Engineer: Which surface of the target does the binder cover?

Analyst: It lies along the extended N-terminal segment and an exposed strand of a LytTR family transcriptional regulator from Dyadobacter luteus, pairing with both through backbone hydrogen bonds. A binder helix rests against the neighbouring sheet. All structures and outcomes here are computed predictions, based on how a model scores the interface, and none is measured.

Engineer: The target sequence is: MGRTIFLSPDMITFMEGEGNYTYIYTTSGKKYLVSKTLKSLAMNLDSDFVRVHKSYLVNTKYVVERIEEERTLKMSCGKEVSISRRKMKEITGILDHADISATA

The starting 80-residue minibinder is: QIELDYNGDIVGLIDDENSNKVTFYVNVEDDEKFERVKSLLKRIAKETGGKFEEEGRNLTLYTKSKYAIEVAKKLDKILQ

The first trial is A72M, in the binder's second helix. How does it fare?

Analyst: It is predicted to be beneficial and becomes the incumbent, the design that further changes build on. Alanine reaches only the target's Tyr21, whereas methionine also lies against Leu33, Val34 and Ser35. Its long, flexible side chain probably fills space between helix and target strand. Backbone bonding to target Ser35 also passes from binder Asp9 to Ile10.

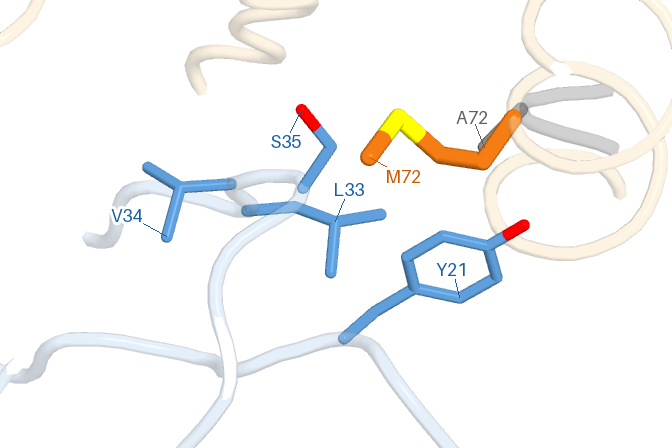
A72M beside target Tyr21, Leu33, Val34 and Ser35, with the old side chain gray, the new one orange and target residues blue. These views use one predicted model apiece and draw its polar contacts as dashes; only those that persist from model to model count as bonds in the text.

Engineer: What about L13E, in the binder's first strand?

Analyst: This is superior by the score and is carried forward. Glutamate keeps leucine's packing against target Lys30 and Tyr32 and adds salt bridges to Arg3 and Lys30. An acid appears to suit this positively charged patch.

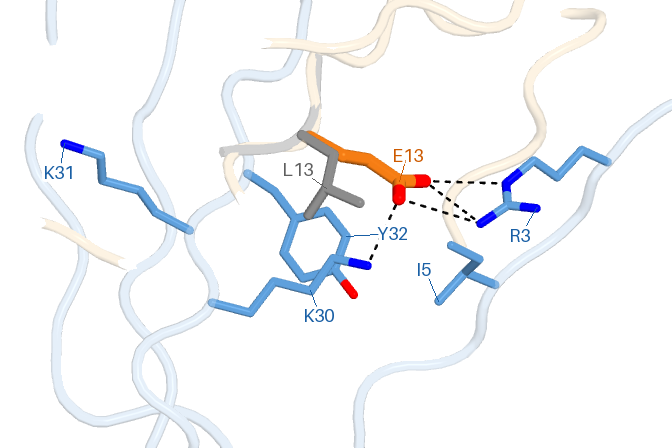
L13E with target Arg3, Lys30 and Tyr32.

Engineer: And Q1N, D9E, V11A and E13D together?

Analyst: The set is far inferior by the score and is discarded. The binder shifts, its Ala11 and Asp13 have no lasting contact, and position 9 trades a salt bridge to target Lys36 for packing on Tyr32. Asn1 only grazes target Phe6. Aspartate may be too short at 13, but no change is isolated.

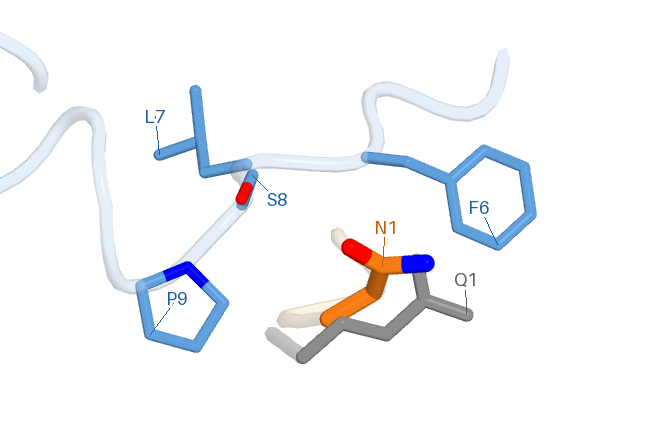
Q1N near target Phe6, Leu7, Ser8 and Pro9.

Engineer: What does I14Y do, in the first strand?

Analyst: It is predicted to be neutral, so isoleucine stays. Tyrosine keeps the backbone bond and packing with target Lys31 and also reaches Tyr23 and Tyr32. There is room for a ring, though this one brings no evident gain.

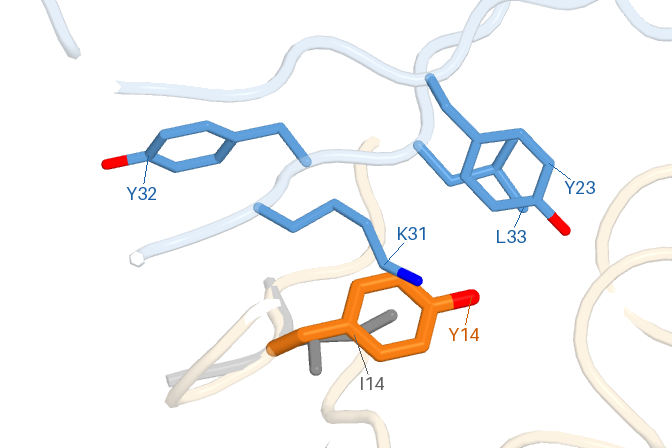
I14Y with target Tyr23, Lys31 and Tyr32.

Engineer: Suppose E13R reverses the charge at 13?

Analyst: The prediction is deleterious, and glutamate remains. Arginine still touches target Tyr32, but the salt bridges to Arg3 and Lys30 vanish. A positive charge is probably unwelcome between those basic residues.

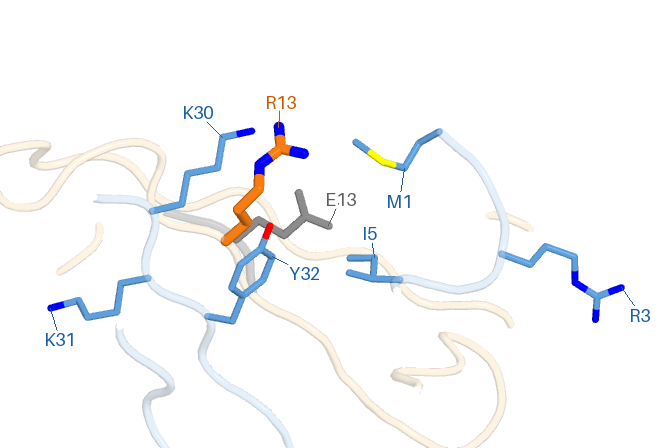
E13R among target Arg3, Lys30 and Tyr32.

Engineer: How about N58Y, in the binder's fourth strand?

Analyst: The score is about level, and the incumbent stands. Asparagine hardly meets target Met1 and Gly2, while tyrosine packs against them and hydrogen bonds to their backbone. Contacts with a presumably mobile chain end may be worth little.

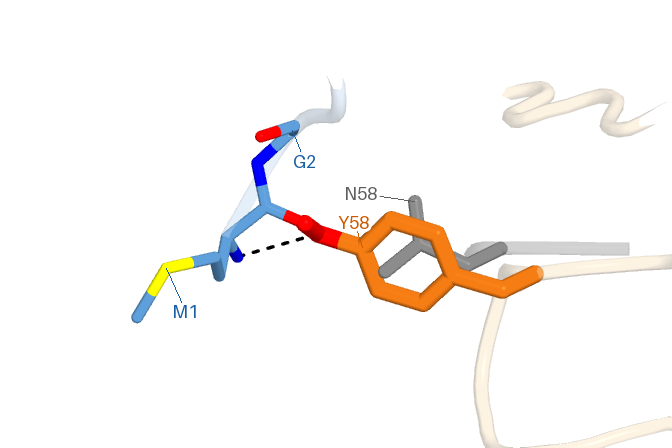
N58Y beside target Met1 and Gly2.

Engineer: Next are Y6L, D9N, D15S and E17D, all in binder loops.

Analyst: Together they are inferior by the score and are dropped. Asp17 gains salt bridges to target Lys31 and Lys79, but the backbone bond to Gly29 goes. Asn9 lacks the bridge to target Lys36, Leu6 gives up packing on Ile5, and Ser15 stays peripheral. Binder Glu13 also loses target Arg3. The losses seem to outweigh the gains, though their shares are unknown.

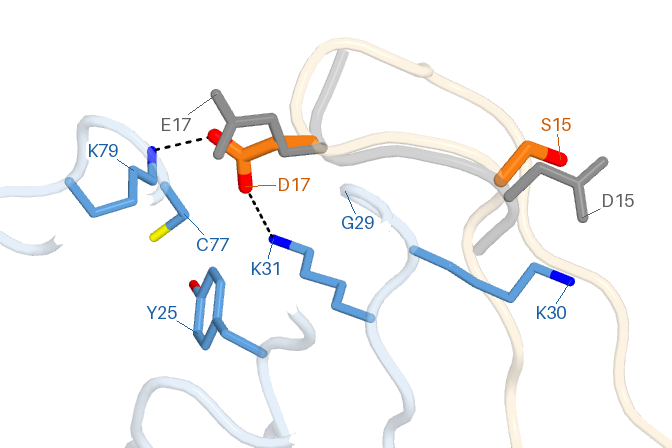
E17D and D15S near target Gly29, Lys30, Lys31 and Lys79.

Engineer: What happens with D76I, in the second helix?

Analyst: It comes out neutral in the prediction and is not kept. A hydrogen bond to target Tyr21 gives way to packing against Asn20 and Ser35, apparently an even exchange.

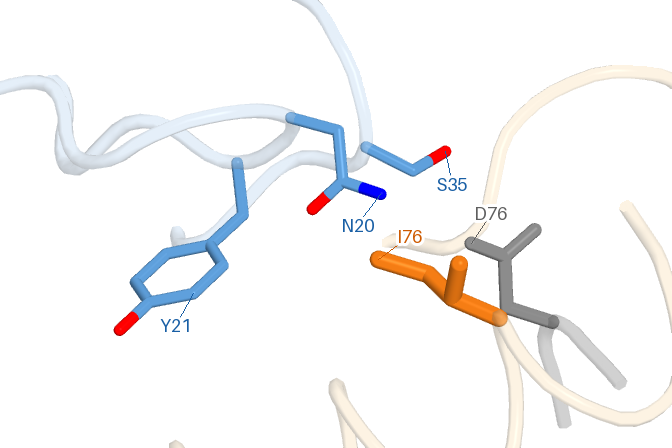
D76I with target Asn20, Tyr21 and Ser35.

Engineer: And I10D, just before the first strand?

Analyst: That is predicted to be strongly deleterious, so Ile10 stays. Isoleucine packs against target Ser35 and bonds to it through the backbone, whereas aspartate barely reaches that stretch. The branched, nonpolar side chain may hold the backbone in position for pairing.

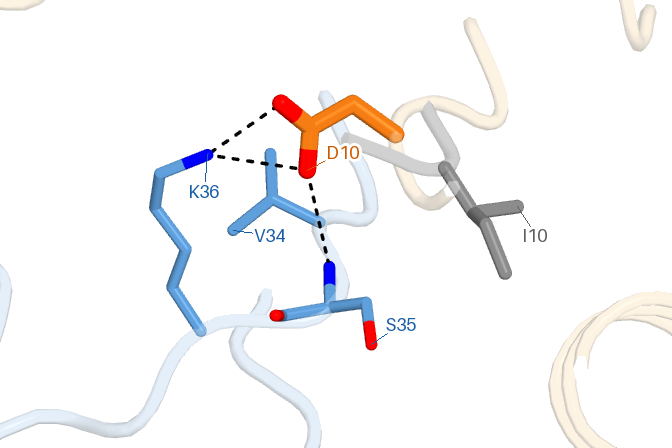
I10D near target Val34, Ser35 and Lys36.

Engineer: Does the first strand accept G12A?

Analyst: By the score it is inferior, and glycine is retained. The backbone bond to target Leu33 survives, so the contacts don't explain the decline. A methyl group may crowd or strain the paired strands.

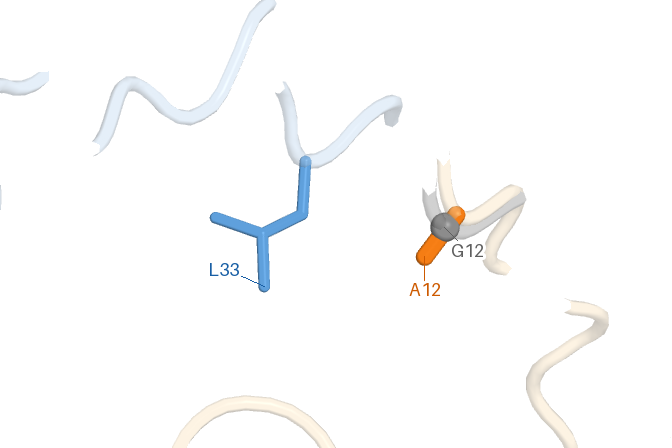
G12A opposite target Leu33.

Engineer: What of A68M, in the second helix?

Analyst: It is inferior by a wide margin on the score and is left behind. Alanine only brushes target Leu33, while methionine packs against Leu33 and Tyr23. Added contact alone doesn't explain this, but the gap may be too tight for a large side chain.

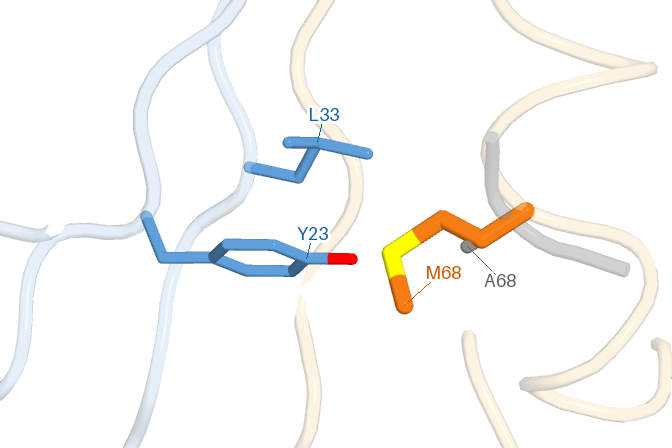
A68M with target Tyr23 and Leu33.

Engineer: How do Y6R, I14W, N27K and E29D do together?

Analyst: The combination is superior by the score, and all four enter the incumbent. Trp14 keeps the backbone bond to target Lys31 and spreads over Tyr23, Lys31, Tyr32 and Leu33. Arg6 loses its hold on target Arg3 and Ile5, Lys27 lets go of Met1 and Gly2, and Asp29 makes no stable contact. Meanwhile binder Leu4 and Asp5 gain packing along the target's N-terminal segment. The broad tryptophan ring is a plausible contributor, but it is not tested alone, and tyrosine there is neutral.

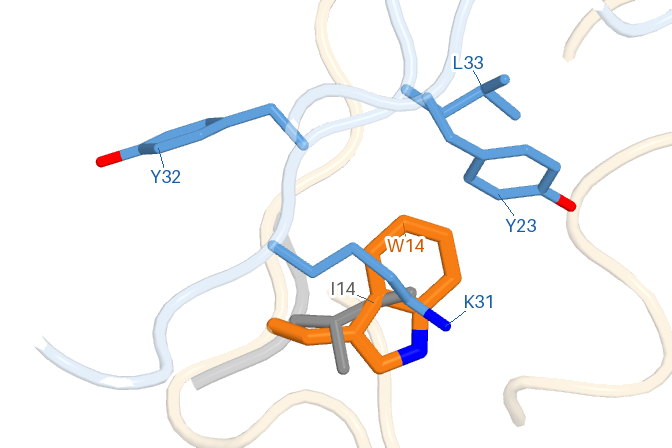
I14W with target Tyr23, Lys31, Tyr32 and Leu33.

Engineer: Then E3I, D5M, W14Q and M72A?

Analyst: These are predicted to be highly deleterious, and none is adopted. Gln14 retains only target Lys31 and Ala72 only Tyr21, so both lose Leu33. Ile3 loses target Thr4, and Met5 lacks the hydrogen bond to the Ile5 backbone. The earlier gain from A72M suggests that undoing it explains part of the fall.

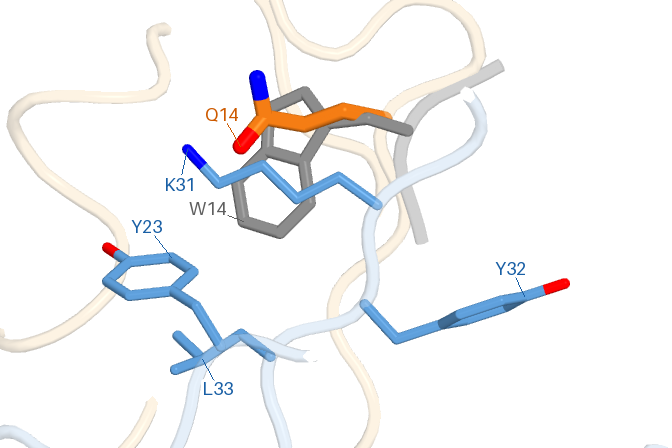
W14Q with target Tyr23, Lys31, Tyr32 and Leu33.

Engineer: What about N58K, back in the fourth strand?

Analyst: The predicted effect is neutral, leaving Asn58 in place. Lysine gives up packing on target Gly2 and only skims it and Arg3. As with tyrosine, this position seems to matter little.

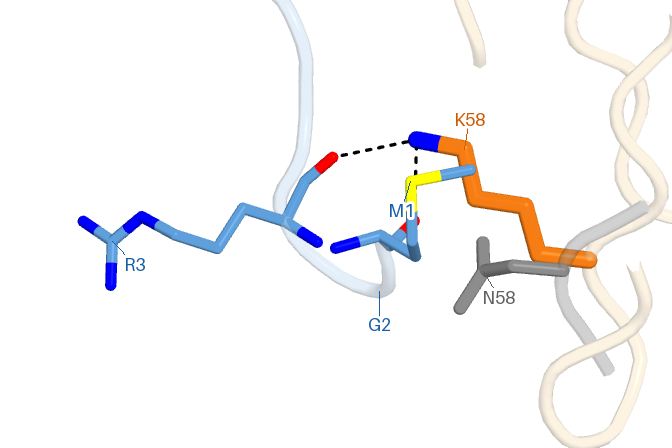
N58K near target Met1, Gly2 and Arg3.

Engineer: And D15L, just after the first strand?

Analyst: The score hardly moves, and the incumbent keeps aspartate. Leucine forfeits a salt bridge to target Lys30. That bridge may be dispensable because binder Glu13 also pairs with this lysine.

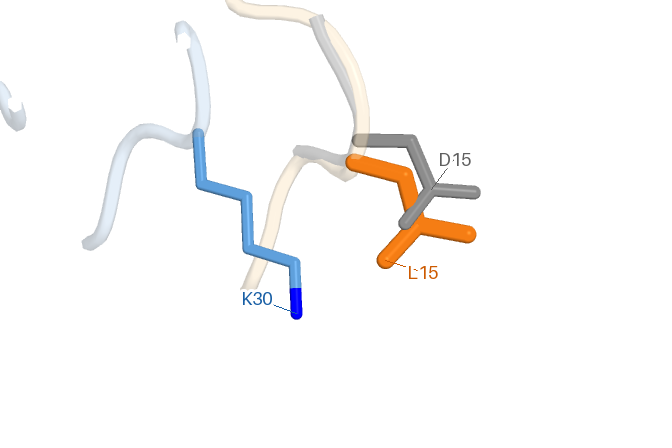
D15L beside target Lys30.

Engineer: How does the set E3K, I10L, D15M and A68L fare?

Analyst: It scores as markedly inferior and is set aside. Leu10 loses the bonds to target Ser35 and rests on Tyr32 instead, while Leu68 presses against Leu33. Lys3 keeps target Thr4 and Phe6, and Met15 touches Lys30 without a salt bridge. Positions 10 and 68 are the likeliest culprits, since single changes at each also fare badly.

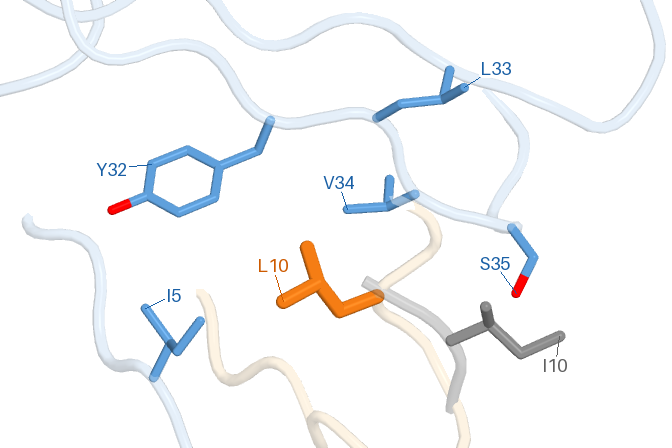
I10L near target Tyr32, Leu33, Val34 and Ser35.

Engineer: What about I2F, L4K, W14G and E17Y?

Analyst: The prediction is severely deleterious, so the incumbent holds. Phe2 gains a nonpolar patch including target Leu7, Leu41 and Leu45, and Tyr17 reaches Tyr25, Cys77 and Lys79. However, backbone pairing with target Leu7 and Ile5 disappears, Lys4 abandons leucine's hydrophobic contacts, and Gly14 keeps only the backbone bond to Lys31. New contacts at the edges apparently cannot offset these losses.

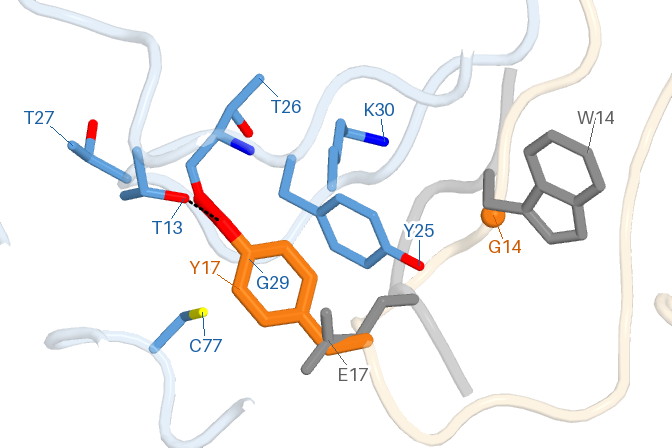
E17Y and W14G with target Tyr25, Gly29, Lys30 and Cys77.

Engineer: Which design is best overall?

Analyst: The one carrying Y6R, L13E, I14W, N27K, E29D and A72M. It is far superior to the start by the score, and its interface is predicted with confidence.

Its sequence is: QIELDRNGDIVGEWDDENSNKVTFYVKVDDDEKFERVKSLLKRIAKETGGKFEEEGRNLTLYTKSKYAIEVMKKLDKILQ

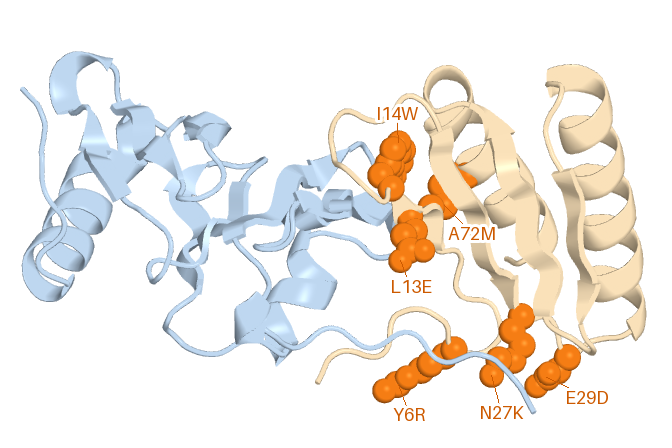
The final complex, with the target pale blue, the binder pale orange and side chains that differ from the start as orange spheres.

Engineer: So what does this target want from a binder?

Analyst: The predictions favor continuous backbone pairing, with binder positions 2 and 4 against target Leu7 and Ile5, and positions 10, 12, 14 and 17 against Ser35, Leu33, Lys31 and Gly29. They favor isoleucine at 10, glycine at 12, glutamate at 13 facing target Lys30, and methionine at 72 reaching across Tyr21 and Leu33. Leucine at 4, aspartate at 9 near target Lys36 and tryptophan at 14 also look useful, though the evidence comes from combined changes.

Binder positions 15, 58 and 76 tolerate the single changes tried. The predictions argue against arginine at 13, aspartate at 10, even a methyl group at 12, bulk at 68, and peripheral contacts gained at the cost of backbone pairing.